# Antibody Fv substitutions against a phage protein

The target is a phage protein, or possibly one domain of it: MAKLKRNIIQLVEDPKANEIKLQTYLTPHFISFEIVYEAMDLIDDIEDENSTMKPREIADRLMDMVVKIYDNQFAVKDLKERMHAPDGMNALREQVVFITQGQQTEETRNFIQNMK

The starting Fv, with VH and VL each numbered sequentially: VH: EVQLQESGPSLVKPSQTLSLTCSVTGDSIKFHAWSWIRKFPGNKLEYMGYITNGGITNYHPSLKSRISITRDTSKNQYYLQLNSVTTEDTATYYCASGRPEVWGAGTTVTVSS VL: DIVLTQSPATLSVTPGDSVSLSCRASQSVSSHLHWYQQKSHESPRLLIKYASSRVSGIPSRFSGSGSGTDFTLSINSVETEDFGMYFCQQYYGRPQTFGGGTKLEIK

Structure prediction before any mutation:
């Protein structure tokens, strides 16, 4: 039985709770290659040396891309409100790298392996 | 081709629990997200909530205290429970695939004494 | 909640006319907006996803445009089967919300 590579993203369940709990979302079992073209276009736009793209616009486009990758299991506003800000940009970029290059962080690989 | 069919009572009394079933054919429900949406008299649509492929639920805040969406992957069905209904819950109820792309035919539920 | 306001509420046209239906969001929804058609006693049918992407099998006379807060569904040369209700829906935030609809009817 073939198992396709999956990634995860963690969002805070309730930012206002006394105790912080995380919800773990997994990418769909299958991700169409069509999304890879969109992800590659986004990377090209971000890395364009002549780009006038503001940091806010980069974040917004990354969030749009991540919601697509996760098949709308959460919304853009969930990313804005439920992602811990110091980790956010790297976490978003890691999702796009996963789609275009198949790379996962060591932490993510360990998490998936221990999920059993 | 994915097909969805709602089933359940057409009449429910106030204060009772509304329970609906969505039967899905043409795909396995464990791979996708599944929604409940209702249309009130006067053509207003309300997205009630959904359950993800991983079992995470998301509910409309006005319904959060009364709503439950669950699934049974062995029967390829998912369910809506809405507790403590009032006449304001009278609507046509639709089950639908995630975004939603495919909708069931809808079932009209009247809440009346 | 993100409010979607559709205008006009009713649009009366003759087959062959070209029309535009408006959907305005109370805050930016980026391009996270769908358009649906619903005919009497039928379930909604998805026409346009992600503001401008026509769903496979939907006639090319339908097109969507816009981003942020202002969105338009255009129907070039309306046909008799196009009459019915049209709804926009956002999924940028939670809860997802629908517009109040535009009724397209024969003049």

Every complex described here is a computed model, so every binding outcome is a prediction rather than a measurement.

## Round 1

How does VH F31->N / VL H32->A / VL Q96->F compare with the starting design, the first reference?

Predicted affinity falls. VH N31 still packs on target H29, VL F96 reaches target A75, and VH H32 gains a hydrogen bond to target D71. However, VL A32 is too short to keep histidine's hydrogen bond to target D64 or its packing on D64 and V67, a loss that may outweigh the gains.

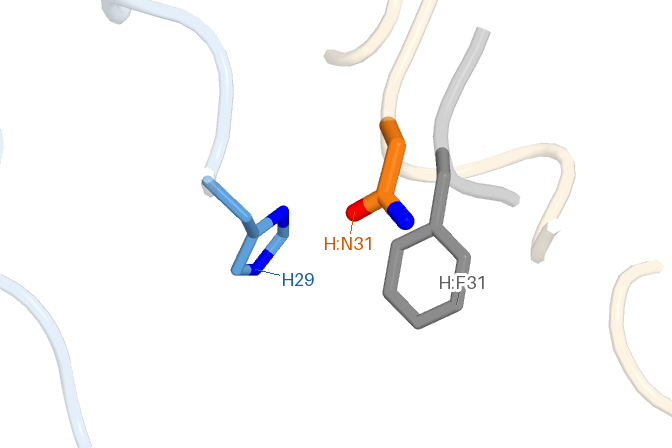
VH F31->N beside target H29, with the old side chain gray, the new one orange and target residues blue. Each close-up shows one of several predicted models, with close polar atoms joined by dashes; the text follows the consensus of the predictions, so the two can differ.

## Round 2

What does VH K30->T / VH I56->V / VL S30->T do?

Predicted affinity falls sharply, and the complex cannot be modeled with confidence. In the reference, VH K30 grazes target H29, VH I56 packs on target Q23 and Y25, and VL S30 hydrogen-bonds to target D64. A shorter valine or a branched threonine could disturb these contacts, but the cause is unresolved.

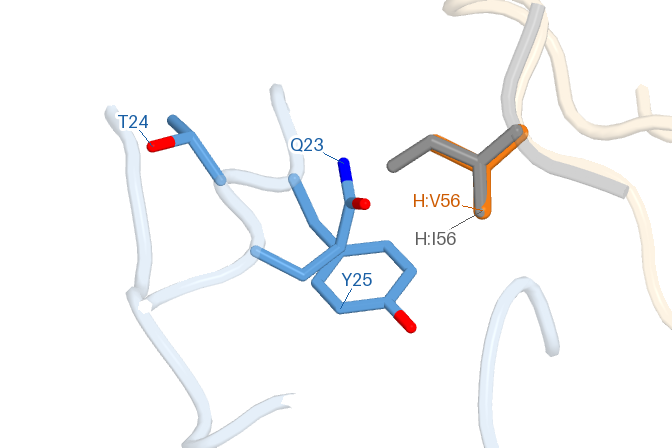
VH I56->V with target Q23, T24 and Y25.

## Round 3

How does VH Y50->R / VL Q27->K / VL H32->Y fare?

Again, predicted affinity drops steeply, with no reliable pose. The substitutions remove the VH Y50 hydrogen bond to the target Q73 backbone, replace the histidine bonded to target D64, and put a positive charge near target K77. Any of these could contribute.

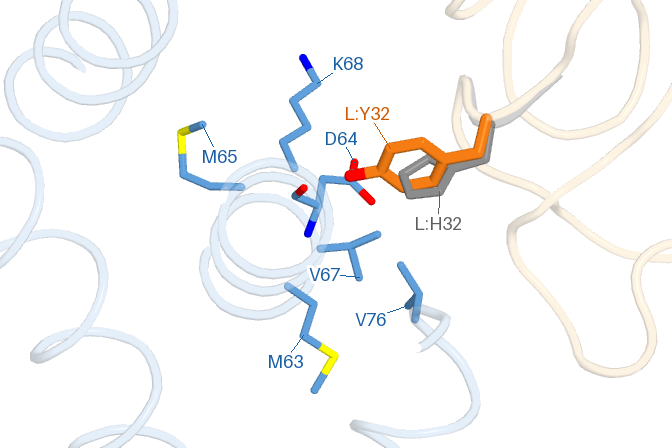
VL H32->Y laid onto the reference pose, with target D64, V67, K68 and V76.

## Round 4

What follows from VL R94->F alone?

A large fall in predicted affinity follows, and the binding pose becomes uncertain. This CDR-L3 arginine hydrogen-bonds to the target N72 backbone and packs on target A75. Phenylalanine's side chain cannot donate that bond, and its rigid ring may fit the loop poorly.

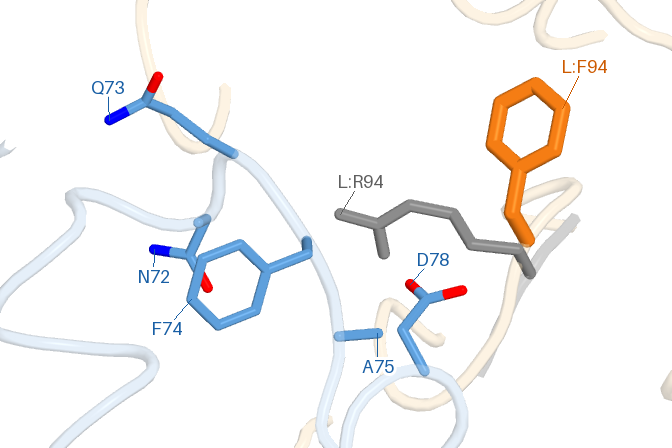
VL R94->F with target N72, Q73, F74, A75 and D78.

## Round 5

What is the effect of VH A33->S?

Predicted affinity rises, and this design becomes the reference. The CDR-H1 alanine makes no lasting target contact, while serine just brushes target Q73. A small hydroxyl plausibly suits this polar loop, though so light a contact does not fully explain the gain.

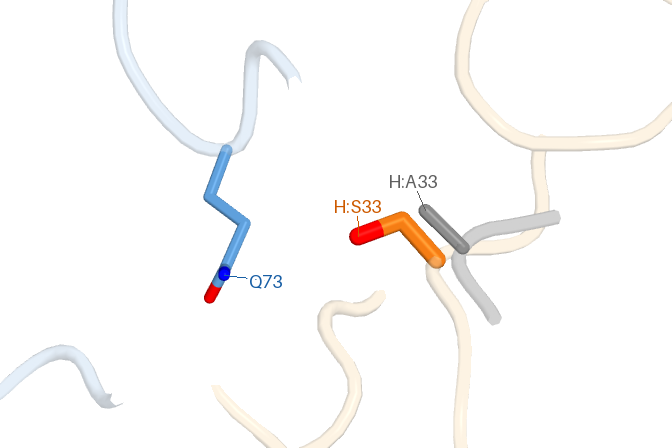
VH A33->S beside target Q73.

## Round 6

What happens with VH Y50->I / VL Y50->F / VL Y92->F?

Predicted affinity falls far below the reference. VH I50 loses tyrosine's hydrogen bond and packing at target Q73, only grazing N72. VL F50 packs on target R61 and D64 instead of K68. VL F92 keeps its backbone bonding with target V76 and K77 but loses the hydrogen bond to K80. The missing hydroxyls are likely, though not individually tested, causes.

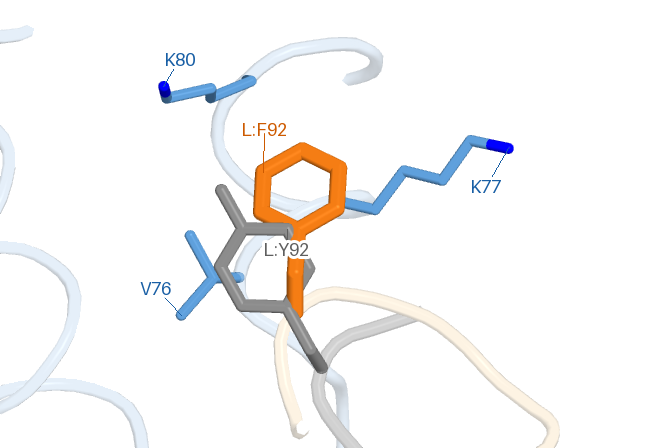
VL Y92->F with target V76, K77 and K80.

## Round 7

Where does VH R99->M / VL Y92->L / VL G93->P leave the design?

Its predicted affinity is much lower, and no trustworthy pose emerges. Neutral methionine cannot keep the VH R99 salt bridge to target D71. Leucine replaces the ring lying on target V76 and K77, and the neighboring proline may distort the CDR-L3 backbone that bonds to them.

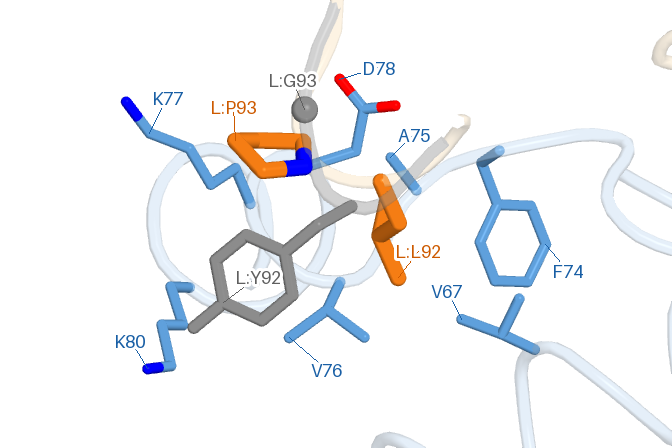
VL Y92->L / VL G93->P laid onto the reference pose, with target A75, V76, K77 and K80.

## Round 8

How does VH K30->T / VH F31->N / VL R94->I compare?

The result is a fall in predicted affinity. VH T30 grazes target H29 as lysine did, while VH N31 trades packing there for faint contacts with target H29 and D71. VL I94 still packs on target A75 but loses the bond to the N72 backbone. Together with round 4, this suggests that hydrophobic contact cannot replace arginine's polar end.

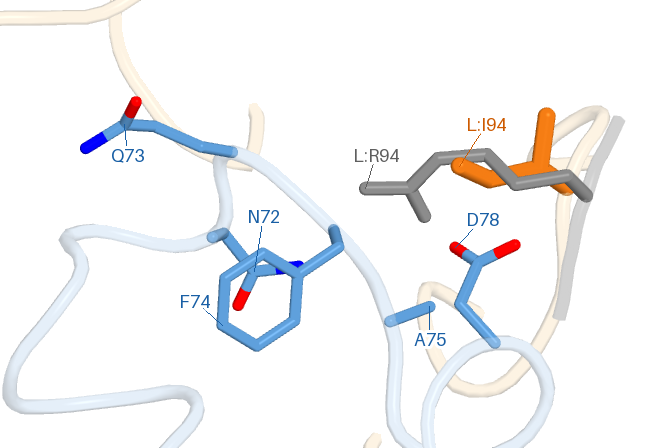
VL R94->I with target N72, A75 and D78.

## Round 9

What comes of VH N53->K / VL H32->F / VL Q96->F?

Predicted affinity rises, making this the new reference. VH N53 only skims several target residues, including R6 and Q73, whereas VH K53 packs on target D71 and forms a backbone hydrogen bond to it. VL F32 gives up histidine's bond to target D64 but lies across D60, D64 and V76. VL F96 lightly touches target A75.

The pose also shifts: VH F31 leaves target H29, VH Y50 moves from target Q73 to the N72 backbone, and VH S33 hydrogen-bonds to N72. Lysine beside an acidic residue and a broad ring on the helices are both plausible contributors.

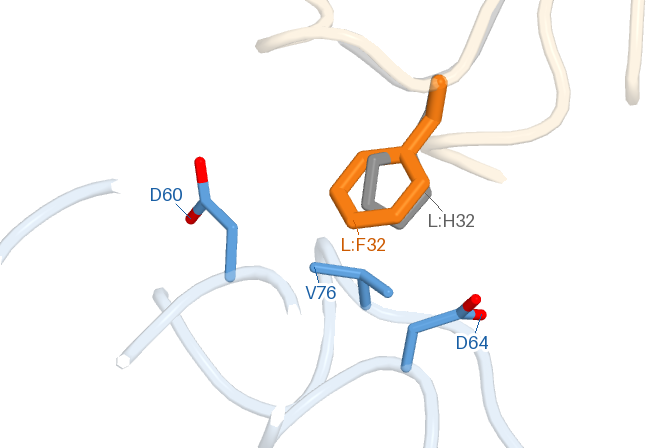
VL H32->F with target D60, D64 and V76, the old binder laid onto the new pose.

## Round 10

What does VL Q27->Y / VL Y50->F / VL Y92->R bring?

It brings a steep fall in predicted affinity and no dependable pose. In the reference, VL Q27 grazes target K77, VL Y50 packs on target R61, and VL Y92 rests on target V76, K77 and K80. Arginine beside those two lysines may be repelled, although the other substitutions could also matter.

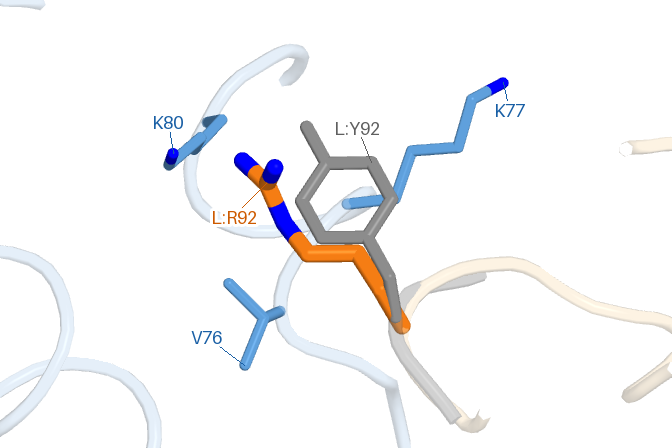
VL Y92->R laid onto the reference pose, with target V76, K77 and K80.

## Round 11

How does the design respond to VH I56->Y / VL F32->M / VL F96->W?

Predicted affinity falls heavily. VH Y56 still packs on target Q73, VL M32 meets the same target residues as phenylalanine, and VL W96 now packs on target N72. The hydrogen bonds from VH S33 to target N72 and VL S30 to target K80 disappear, but others form at target N72 and D64. These exchanges do not clearly explain so large a drop.

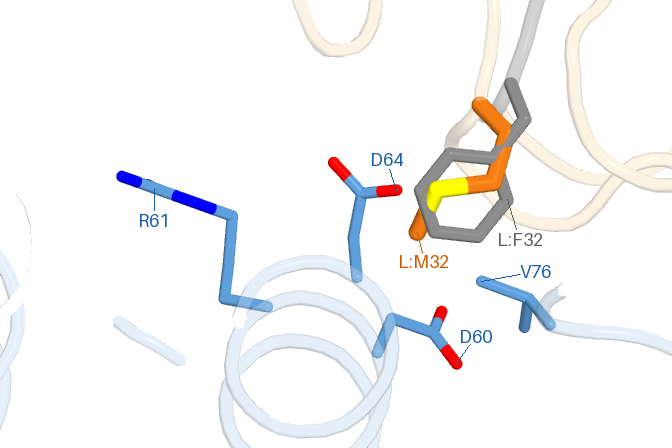
VL F32->M with target D60, R61, D64 and V76.

## Round 12

What about VH Y50->L / VL F32->L / VL G93->Y?

Here predicted affinity declines sharply. VH L50 loses tyrosine's hydrogen bond and packing at target N72, and VL L32 keeps target D64 and V76 but misses D60. VL Y93 packs on target K77, which glycine only brushed, while VL R94 loses target Q73 and A75. New bonds to target N72 and D60 apparently cannot compensate.

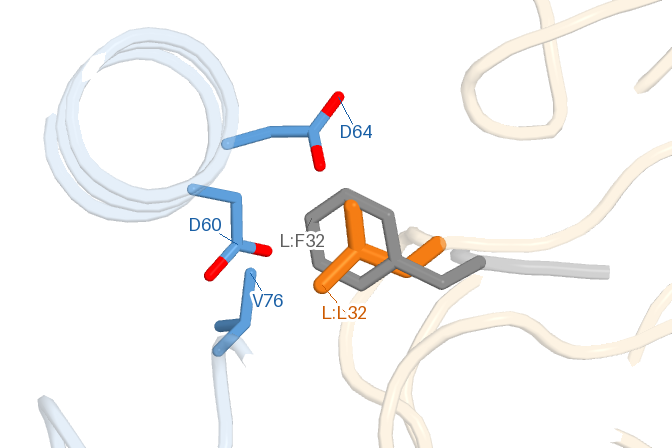
VL F32->L with target D60, D64 and V76.

## Round 13

What does VH K30->T / VH F31->N / VH K53->N change?

Predicted affinity falls a long way. VH T30 now grazes target H29 and VH N31 hydrogen-bonds to it, but VH N53 loses lysine's hold on target D71. The pose shifts, with VH Y50 returning from target N72 to Q73. The H29 contact seems a poor exchange for those at D71 and N72.

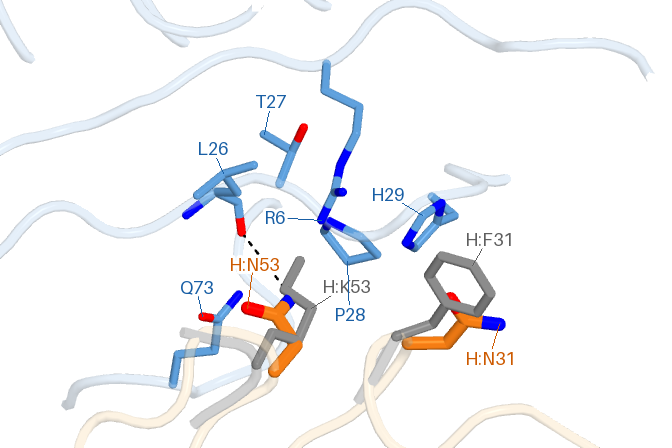
VH K53->N / VH F31->N with target R6, H29 and Q73, the old binder laid onto the new pose.

## Round 14

How does VH T52->I / VH G54->S / VH G98->I perform?

Predicted affinity rises, and the design is carried forward as the reference. VH I98 packs on target N72, where glycine made no steady contact. VH I52 keeps packing on target D71, although positions 52 and 54 both lose their hydrogen bonds to it and VH S54 only grazes it. VH S33 switches its bond from target N72 to D71. Added packing around this loop may account for the gain, but no substitution is tested alone.

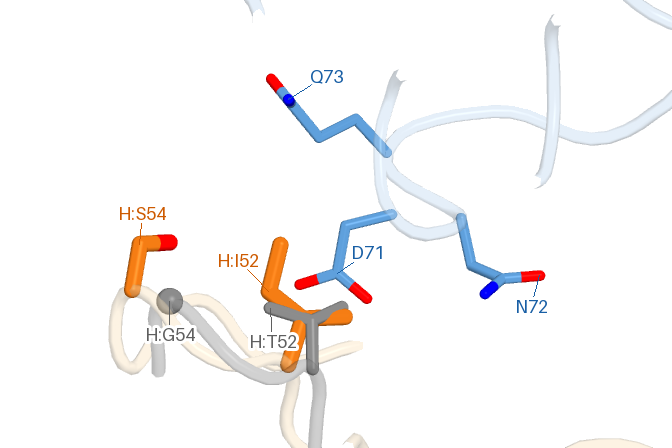
VH T52->I / VH G54->S with target D71, N72 and Q73.

## Round 15

What results from VH Y50->P / VL Y50->T / VL G93->Y?

A large loss of predicted affinity results. VH P50 loses target N72, and VL T50 leaves target R61, merely grazing D64. VL Y93 again packs on target K77, while VL R94 loses its A75 packing and D78 salt bridge despite gaining a bond to the N72 backbone. As in round 12, bulk at VL 93 may displace the neighboring arginine.

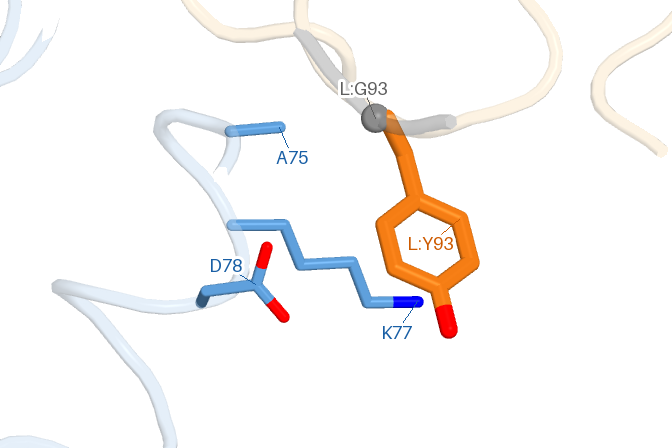
VL G93->Y with target A75, K77 and D78.

## Round 16

What does VH K53->Q do on its own?

Predicted affinity falls sharply. Lysine's salt bridge, packing and backbone hydrogen bond with target D71 all vanish, leaving glutamine skimming target R6, H29 and nearby residues. VH S33 also loses D71, and VH Y50 slides back to target Q73. Neutral asparagine accompanies a similar shift in round 13, suggesting that the positive charge anchors the pose.

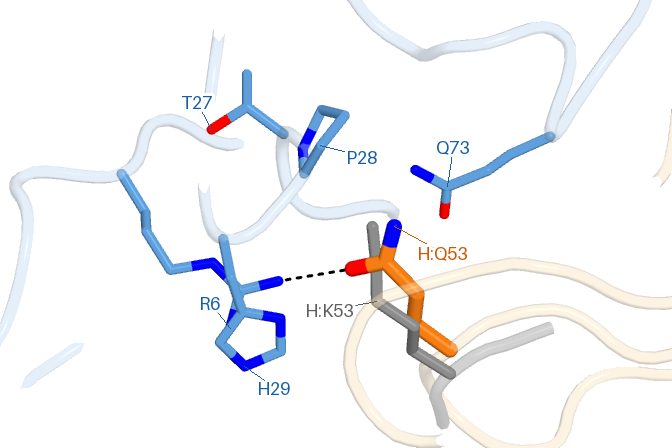
VH K53->Q with target R6, H29 and Q73, the old binder laid onto the new pose.

## What this target wants from a binder

The best design comes from round 14, with a confidently modeled interface and predicted affinity far above the start. It carries VH A33->S / T52->I / N53->K / G54->S / G98->I and VL H32->F / Q96->F.

Its sequence is: VH: EVQLQESGPSLVKPSQTLSLTCSVTGDSIKFHSWSWIRKFPGNKLEYMGYIIKSGITNYHPSLKSRISITRDTSKNQYYLQLNSVTTEDTATYYCASIRPEVWGAGTTVTVSS VL: DIVLTQSPATLSVTPGDSVSLSCRASQSVSSFLHWYQQKSHESPRLLIKYASSRVSGIPSRFSGSGSGTDFTLSINSVETEDFGMYFCQQYYGRPFTFGGGTKLEIK

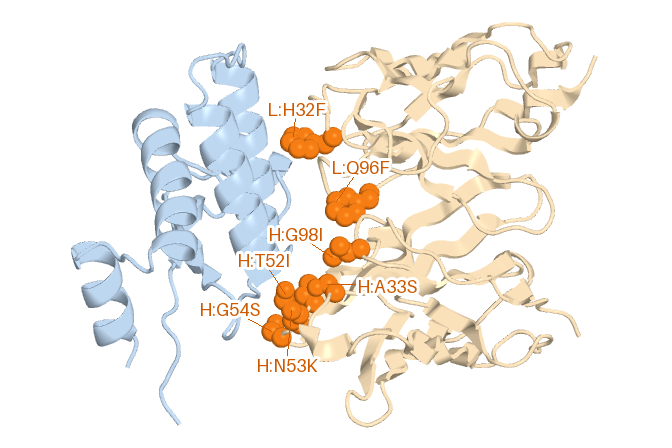
The final complex, with the target pale blue, the binder pale orange and side chains that differ from the start as orange spheres.

At the target's D71–A75 loop, the predictions favor positively charged VH K53 and small, polar VH S33 against D71, along with VL R94 reaching the loop backbone and target D78. Single substitutions support all three. VH Y50 supplies a ring and a hydrogen bond at target N72, while aliphatic VH I52 and I98 pack on D71 and N72.

On the target's helices, the favored design places aromatic VL F32 across D60, D64 and V76, VL Y50 on R61, and VL Y92 on V76, K77 and K80. VH R99 pairs with target D64, despite lying near the like charge of K68, and VL S30 hydrogen-bonds to target K80.

The predictions disfavor neutral amides at VH 53 and hydrophobic replacements for VL R94. They also argue against replacing the three interface tyrosines or VL G93, though that evidence comes only from combined substitutions.